Student: What surface does this nanobody cover on its target, acetyl-CoA carboxylase from Lacticaseibacillus?

Target: MDKIELSKYSQVIYARAQELFTKHRNTRYWLTVVNERYDQQFNFFFNIVPRGQRHKSIPLHTLERYSLPLLERTVAELRSVLPVTYEFVGFTGMTWPESGRVIQYRREFDE

Starting nanobody: QVQLVESGGGLVQPGRSLRLSCAASGYTLSFLGVAWYRQAPGKQRELVASILSTGSTDYADSVKGRFTISRDNGKNTVYLQMNSLKPEDTAVYYCNVILSDYWGQGTQVTVSS

Folding the sequences together gives this model.
């Protein structure tokens, strides 16, 4: 059997995101990863905007293993089953250790 | 790559039952949520039922009490048991990994006298 399994971190994140799945049509979803440098952890937030409703941002999971290689692998796995836009906050000037690419972020304060 | 194949559709008389299957390859479904949608001619695709990786289920109001979604992780398959079928249930039924772009090709269900 040539089946791909998600790591435990990806499984938890996906499981919590699917609980927020709604039967409302035209709902936008995207995921935000926040680098909490003080607490040395990565926080995952799921963003939901149902048609005609305001934006909700729901915490999914905290990755307490503060490892950028682990984060890179977790995100790569998640993209395969959760193909939404990913935003990375608090990663200014950082690069992914395996791919070497600059970690993109959305607009931050005074940047 | 996740591939989904629906089966079990057909032509049946009102009041009868059908069981649809959504078999997956490329991923272990036990860690994924699956939803059944249907689309009748000229209508928008609508959510029929969903089952989360935890086993939690939800249903459209129009099918509650008649349809049951279930999962067999040993067979990497999700089922939709459709009882007391009505002409209004006539549609192409699709399975989908929740929050993903993975869809099956669909299976036709026709309920007619």
């Amino acid at each position: 059997m040539d089946k791909i399994e998600l790591s435990k971190y990806s499984q938890v994140i996906y499981a919590r995101a699917q609980e927020l799945f709604t039967k409302h049509r035209n709902t936008r979803y995207w995921l935000t990863v926040v680098n909490e440098r003080y607490d040395q952890q990565f926080n995952f937030f799921f963003n939901i905007v149902p048609r005609g409703q305001r934006h909700k941002s729901i915490p999914l999971h905290t990755l307490e293993r503060y490892s950028l290689p682990l984060l890179e692998r977790t995100v790569a796995e998640l993209r395969s089953v959760l193909p939404v836009t990913y935003e990375f906050v608090g990663f200014t000037g950082m690069t992914w250790p395996e791919s070497g690419r600059v970690i993109q972020y959305r607009r931050e304060f005074d940047e | 790559q996740v591939q989904l194949v629906e089966s079990g559709g057909g032509l049946v008389q009102p009041g009868r039952s059908l069981r649809l299957s959504c078999a997956a390859s490329g991923y272990t479904l036990s860690f994924l949520g699956v939803a059944w949608y249907r689309q009748a001619p000229g209508k928008q695709r609508e959510l029929v039922a969903s089952i989360l990786s935890t086993g939690s289920t939800d249903y459209a109001d129009s099918v509650k009490g008649r349809f049951t979604i279930s999962r067999d992780n040993g067979k990497n398959t999700v089922y939709l048991q459709m009882n007391s079928l009505k002409p209004e249930d006539t549609a192409v039924y699709y399975c989908n990994v929740i929050l993903s772009d993975y869809w099956g090709q669909g299976t036709q269900v026709t309920v007619s006298s």

Tutor: It covers the target's N-terminal stretch, a helix face bearing Y14, Q18 and E19, and a hydrophobic pocket lined by A17, F21, Y29, F46 and L82. Numbering runs sequentially along each chain, not by an antibody scheme. All structures and binding effects here are computed, not measured.

Student: Starting from that template, how does mutating L to R at position 52 and T to S at position 54 change affinity?

Tutor: It probably raises it, and this mutant becomes the template. In CDR2, R52 keeps leucine's packing against target Q18 and E19 and adds hydrogen bonds to the backbone of target Q18 and F21. Binder S54 and S56 now bond to E19. Hydrogen-bond donors seem to suit this acidic patch, though neither mutation earns sole credit.

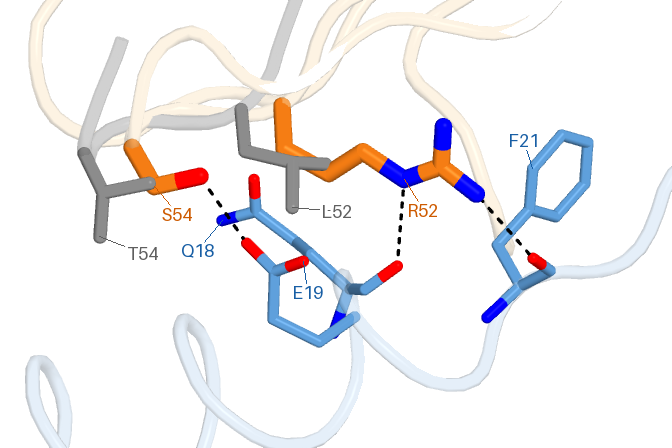
Binder positions 52 (L to R) and 54 (T to S) beside target Q18, E19 and F21, with old side chains gray, new ones orange and target residues blue. In every panel, a dashed line is a polar contact in that particular model; the description keeps to bonds found in a majority of the models.

Student: Tell me whether S to H at position 54 with Y to H at position 102 affects binding.

Tutor: It seems to: predicted binding weakens sharply. The template's S54 bonds to target E19, and its Y102, in CDR3, to the backbone of target S80. The mutant has no reliable modelled placement, so contacts cannot explain the loss.

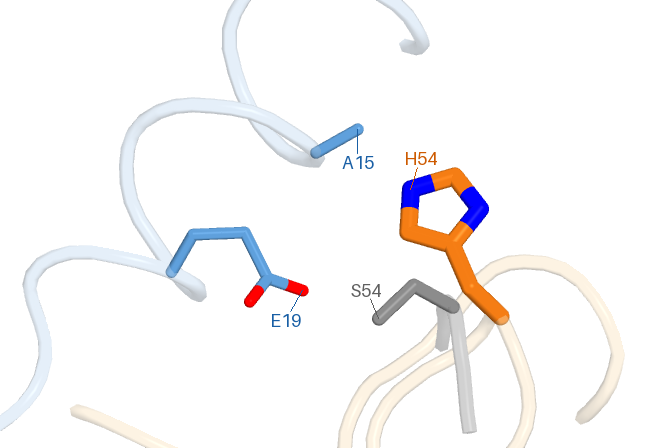
S to H at position 54, near target A15 and E19.

Student: Do R to H at position 52 and S to W at position 54 improve or worsen binding?

Tutor: They worsen it greatly in the prediction. H52 only rests against target Q18, without arginine's backbone bonds. W54 lies against Q18 and E19, but both serine bonds to E19 disappear. Added bulk apparently cannot replace that polar network.

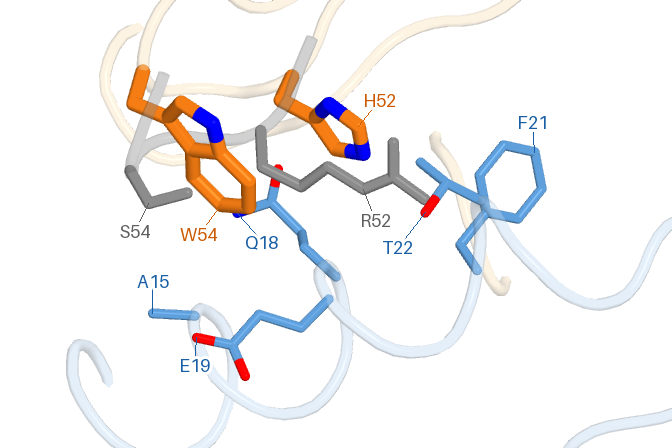
R to H at position 52 and S to W at position 54, near target Q18, E19 and F21.

Student: So if I introduce S to D at position 50 and Y to W at position 102, does binding go down?

Tutor: No, it is predicted to hold steady, and the template stays. CDR2 position 50 only grazes target F21 either way. W102 keeps the bond to target S80 and adds contact with S80 and V81, while binder Y27 loses its bond to S80, so gains and losses may cancel.

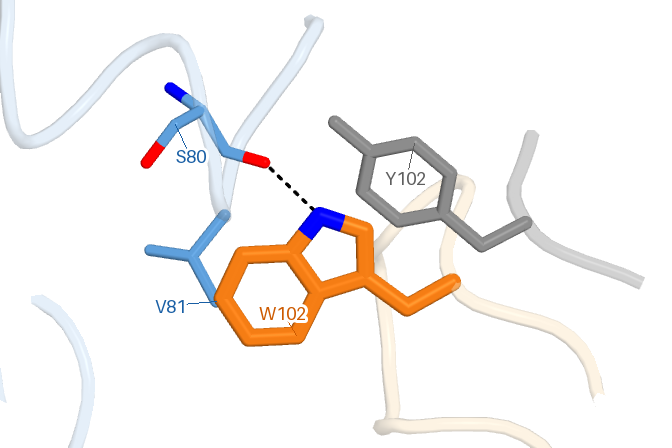
Y to W at position 102, beside target S80 and V81.

Student: What do R to L at position 52 and L to F at position 99 do to affinity?

Tutor: They probably lower it. F99, in CDR3, fills the same target pocket as leucine and also reaches Q18. However, L52 cannot make arginine's hydrogen bonds, and binder G26 and S56 lose their bonds to target I4 and E19. Those losses may outweigh any better filling.

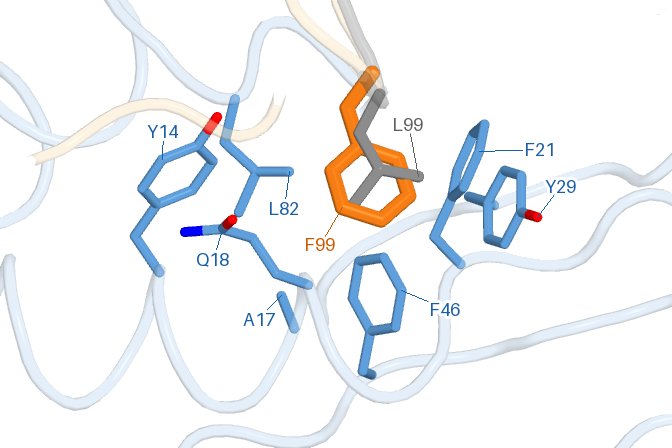
L to F at position 99, among target A17, F21, Y29, F46 and L82.

Student: Does Y to K at position 27 with S to M at position 56 affect binding?

Tutor: It seems to: modelled binding weakens. In CDR1, K27 keeps a bond to target S80 but gives up tyrosine's contact with I4 and V81, perhaps because charge suits those greasy neighbors poorly. M56 cannot replace serine's hydrogen bond to target E19.

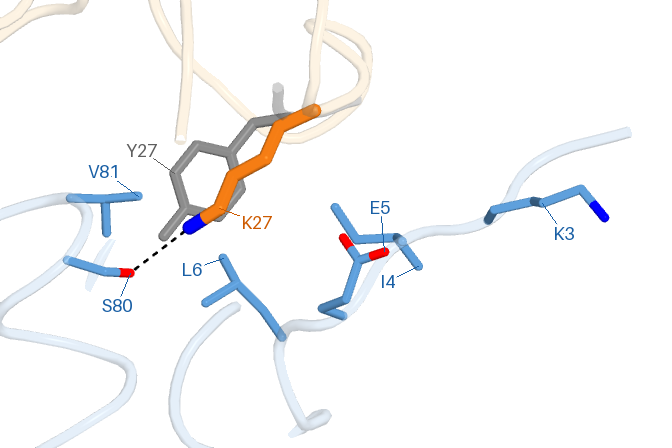
Y to K at position 27, near target I4, S80 and V81.

Student: Is binding better or worse with G to R at position 33 and I to V at position 98?

Tutor: Much worse by prediction, with no trustworthy complex. In the template, the G33 backbone in CDR1 bonds to target Q18, and I98 in CDR3 sits against Q18 and F21. Arginine might crowd that close approach, or valine might fall short.

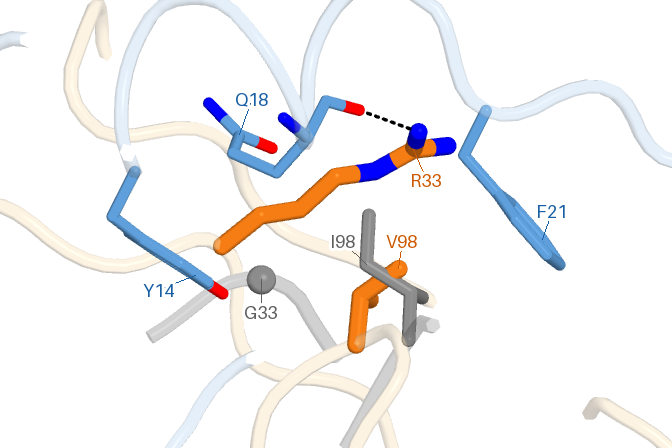
G to R at position 33 and I to V at position 98, near target Y14, Q18 and F21.

Student: If I introduce V to D at position 97 and Y to D at position 102, does binding drop?

Tutor: Yes, it is predicted to drop steeply, and the binder finds no convincing position. The template's V97 only brushes target Y14, while Y102 bonds to target S80. Two new acids may disturb CDR3 itself, but that is a guess.

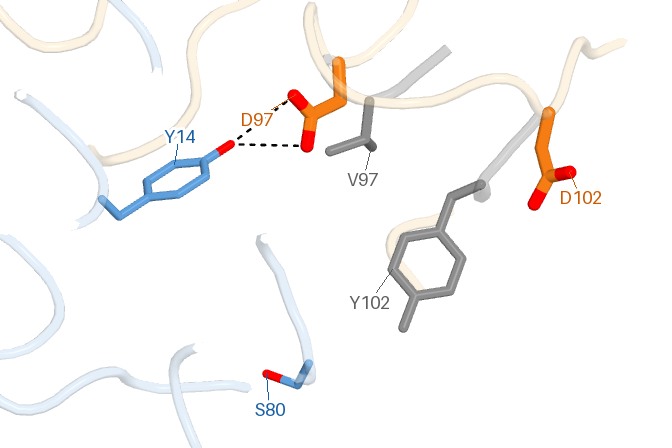
V to D at position 97 and Y to D at position 102, near target Y14 and S80.

Student: How does S to R at position 50 with S to D at position 54 change affinity?

Tutor: It probably lowers it greatly, leaving no dependable structure. Aspartate would put a negative charge where S54 bonds to target E19, inviting repulsion. Arginine might also be too large where S50 grazes target F21.

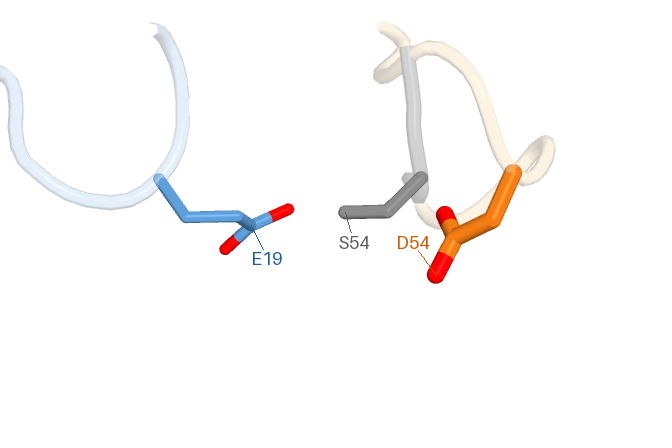
S to D at position 54, beside target E19.

Student: Tell me whether T to D at position 28 and L to V at position 99 affect binding.

Tutor: They seem to: predicted binding is far weaker, and the placement is uncertain. The template's T28, in CDR1, touches target K3, and L99 occupies the hydrophobic pocket. Shorter valine could leave that pocket underfilled, though the aspartate may contribute.

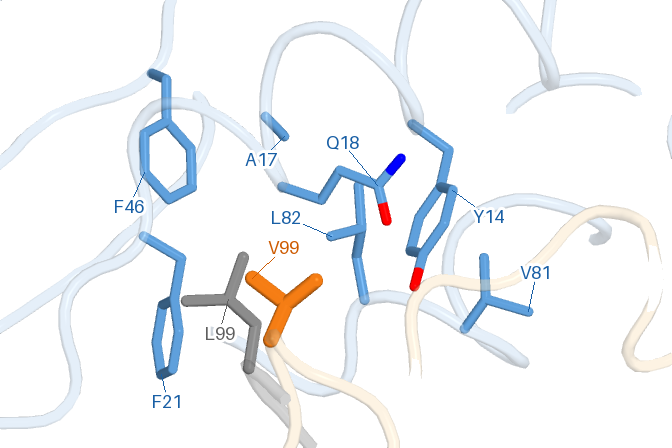
L to V at position 99, among target A17, F21, F46 and L82.

Student: Can you tell me whether F to I at position 31 with L to F at position 99 improves or worsens binding?

Tutor: It improves predicted binding, and this mutant becomes the template. In CDR1, I31 trades contact with target E5 and Q11 for hydrophobic L6, keeping its backbone bond to Q18. F99 sets a ring among the pocket's aromatics and reaches Q18. It accompanied a loss earlier, so its value may depend on the partner mutation.

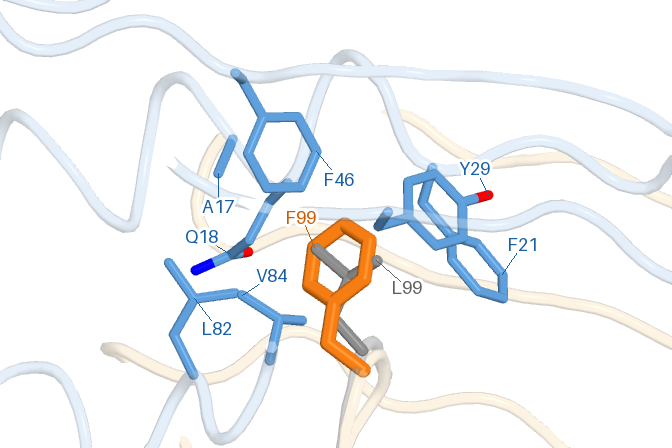
L to F at position 99, among target A17, Q18, F21, Y29, F46 and L82.

Student: So if I introduce R to N at position 52 and I to W at position 98, does binding go down?

Tutor: Yes, it is expected to fall sharply, with no reliable pose. Asparagine may be too short for arginine's bonds to the target backbone, and tryptophan too bulky where I98 meets target Q18 and F21.

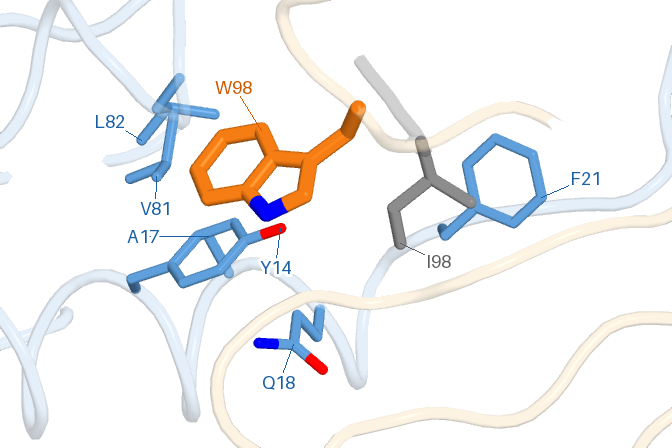
I to W at position 98, laid onto the template's pose, near target Y14, Q18 and F21.

Student: How does R to L at position 52 with Y to N at position 102 change affinity?

Tutor: It probably leaves it unchanged, so the template stays. L52 touches only target Q18, the serine bonds to E19 vanish, and N102 loses hold of target S80. Binder F99 gains target V84, but the contacts don't really explain such tolerance. R52 seems dispensable in this setting.

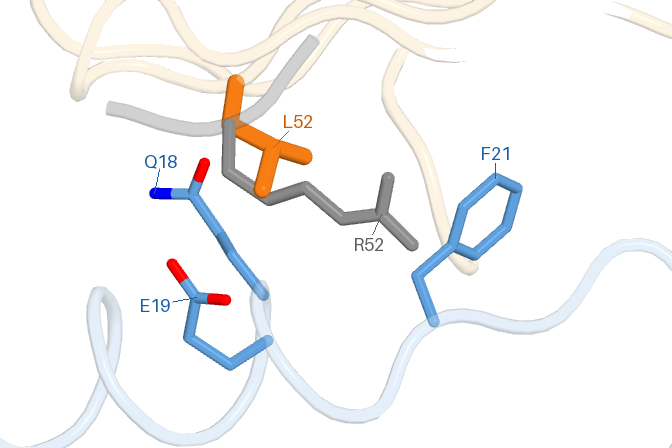
R to L at position 52, beside target Q18, E19 and F21.

Student: Does G to L at position 26 with Y to G at position 102 affect binding?

Tutor: It doesn't appear to in the prediction, and the template is kept. Where G26 in CDR1 skims the target's N-terminus, L26 bonds to target I4 through its backbone. G102 loses the bond to target S80, again suggesting that bond matters little.

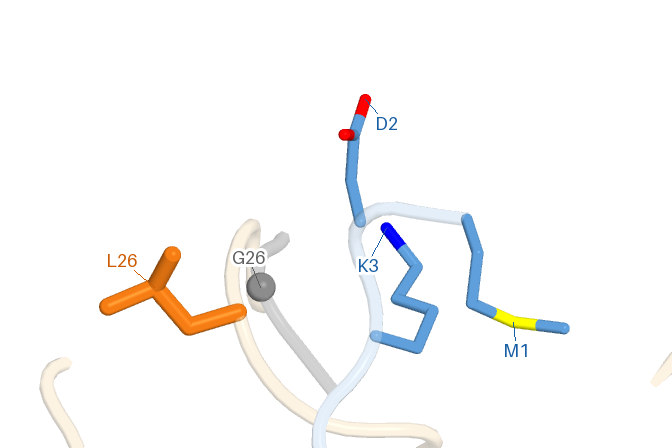
G to L at position 26, near target M1, D2 and K3.

Student: Do L to V at position 32 and V to F at position 97 improve or worsen binding?

Tutor: They worsen predicted binding. In CDR1, V32 keeps target Y14 but no longer reaches V81. F97 makes no lasting target contact, and binder S100 and Y102 lose theirs with target P83 and S80, so the ring may displace CDR3.

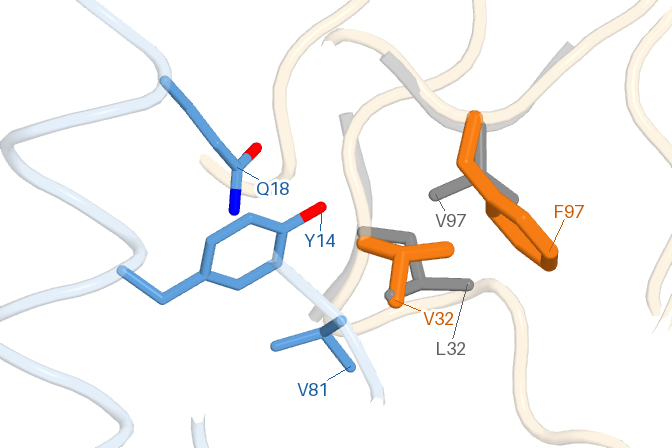
L to V at position 32 and V to F at position 97, near target Y14, Q18 and V81.

Student: If I introduce I to R at position 31 and R to T at position 52, does binding go down?

Tutor: Yes, computed binding drops heavily. R31 bonds to the backbone of target I4 but gives up L6 and the bond to Q18. T52 merely touches Q18, and binder S54 releases target E19. Loosening both loops around Q18 may be the cost.

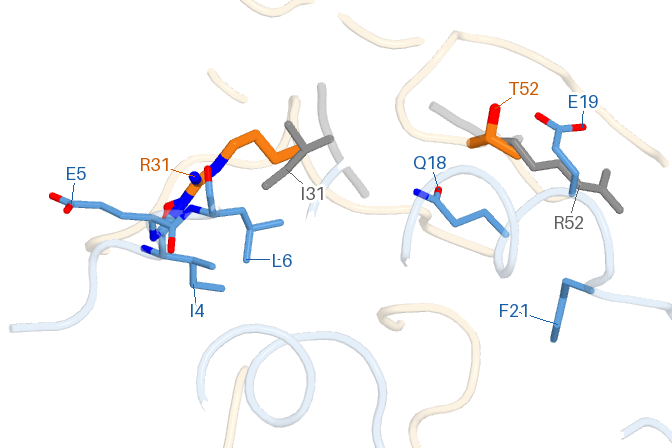
I to R at position 31 and R to T at position 52, near target I4, L6, Q18 and E19.

Student: How does Y to A at position 27 with S to R at position 56 change affinity?

Tutor: It probably raises it, giving a new template. A27 still touches target I4, and binder V2 now settles against K3 and I4, perhaps using the freed room. R56 replaces serine's hydrogen bond with a salt bridge to target E19 and a bond to its backbone. Either mutation could drive the gain.

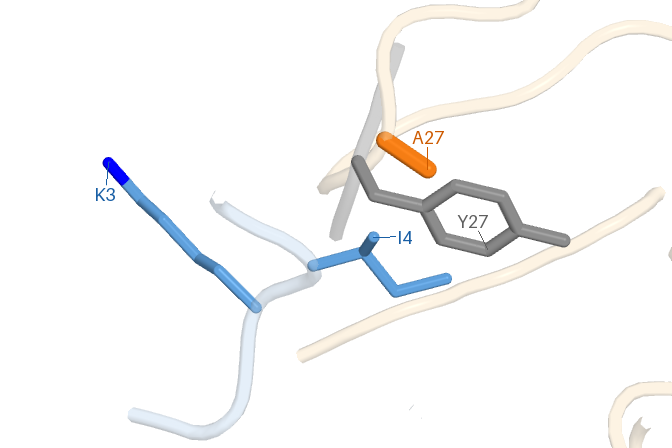
Y to A at position 27, beside target K3 and I4.

Student: Which design is best overall?

Tutor: That last mutant, predicted to bind far better than the start, with a confidently modelled interface. It carries A27, I31, R52, S54, R56 and F99.

Final nanobody: QVQLVESGGGLVQPGRSLRLSCAASGATLSILGVAWYRQAPGKQRELVASIRSSGRTDYADSVKGRFTISRDNGKNTVYLQMNSLKPEDTAVYYCNVIFSDYWGQGTQVTVSS

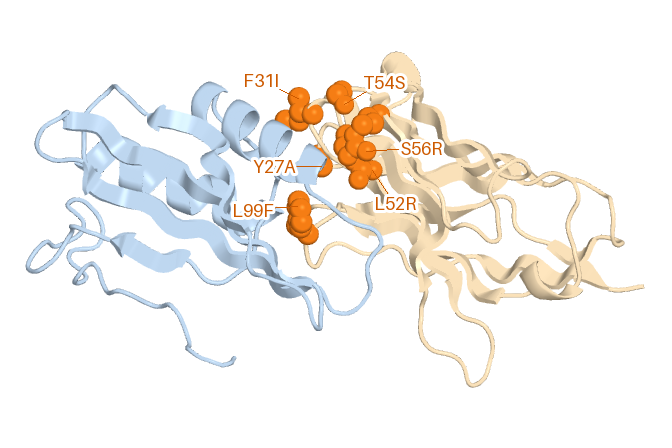
The final complex, with the target pale blue, the binder pale orange and side chains that differ from the start as orange spheres.

Student: So what does this target want from a binder?

Tutor: The predictions favor a large hydrophobic side chain, leucine or phenylalanine, in the pocket at binder position 99, with isoleucine beside it at 98. Around target Q18 and E19, they favor donors and positive charge: arginine at 56, serine at 54 and, in most pairings, arginine at 52. In CDR1, they favor hydrophobic residues at 31 and 32 and glycine at 33, while alanine suffices at 27. Position 102 tolerates several replacements.

Since mutations came in pairs, the warnings are tentative. The predictions disfavor bulk or acid at 54, bulk at 33 or 98, aspartate or phenylalanine at 97, positive charge at 27 or 31, and shrinking the side chain at 99.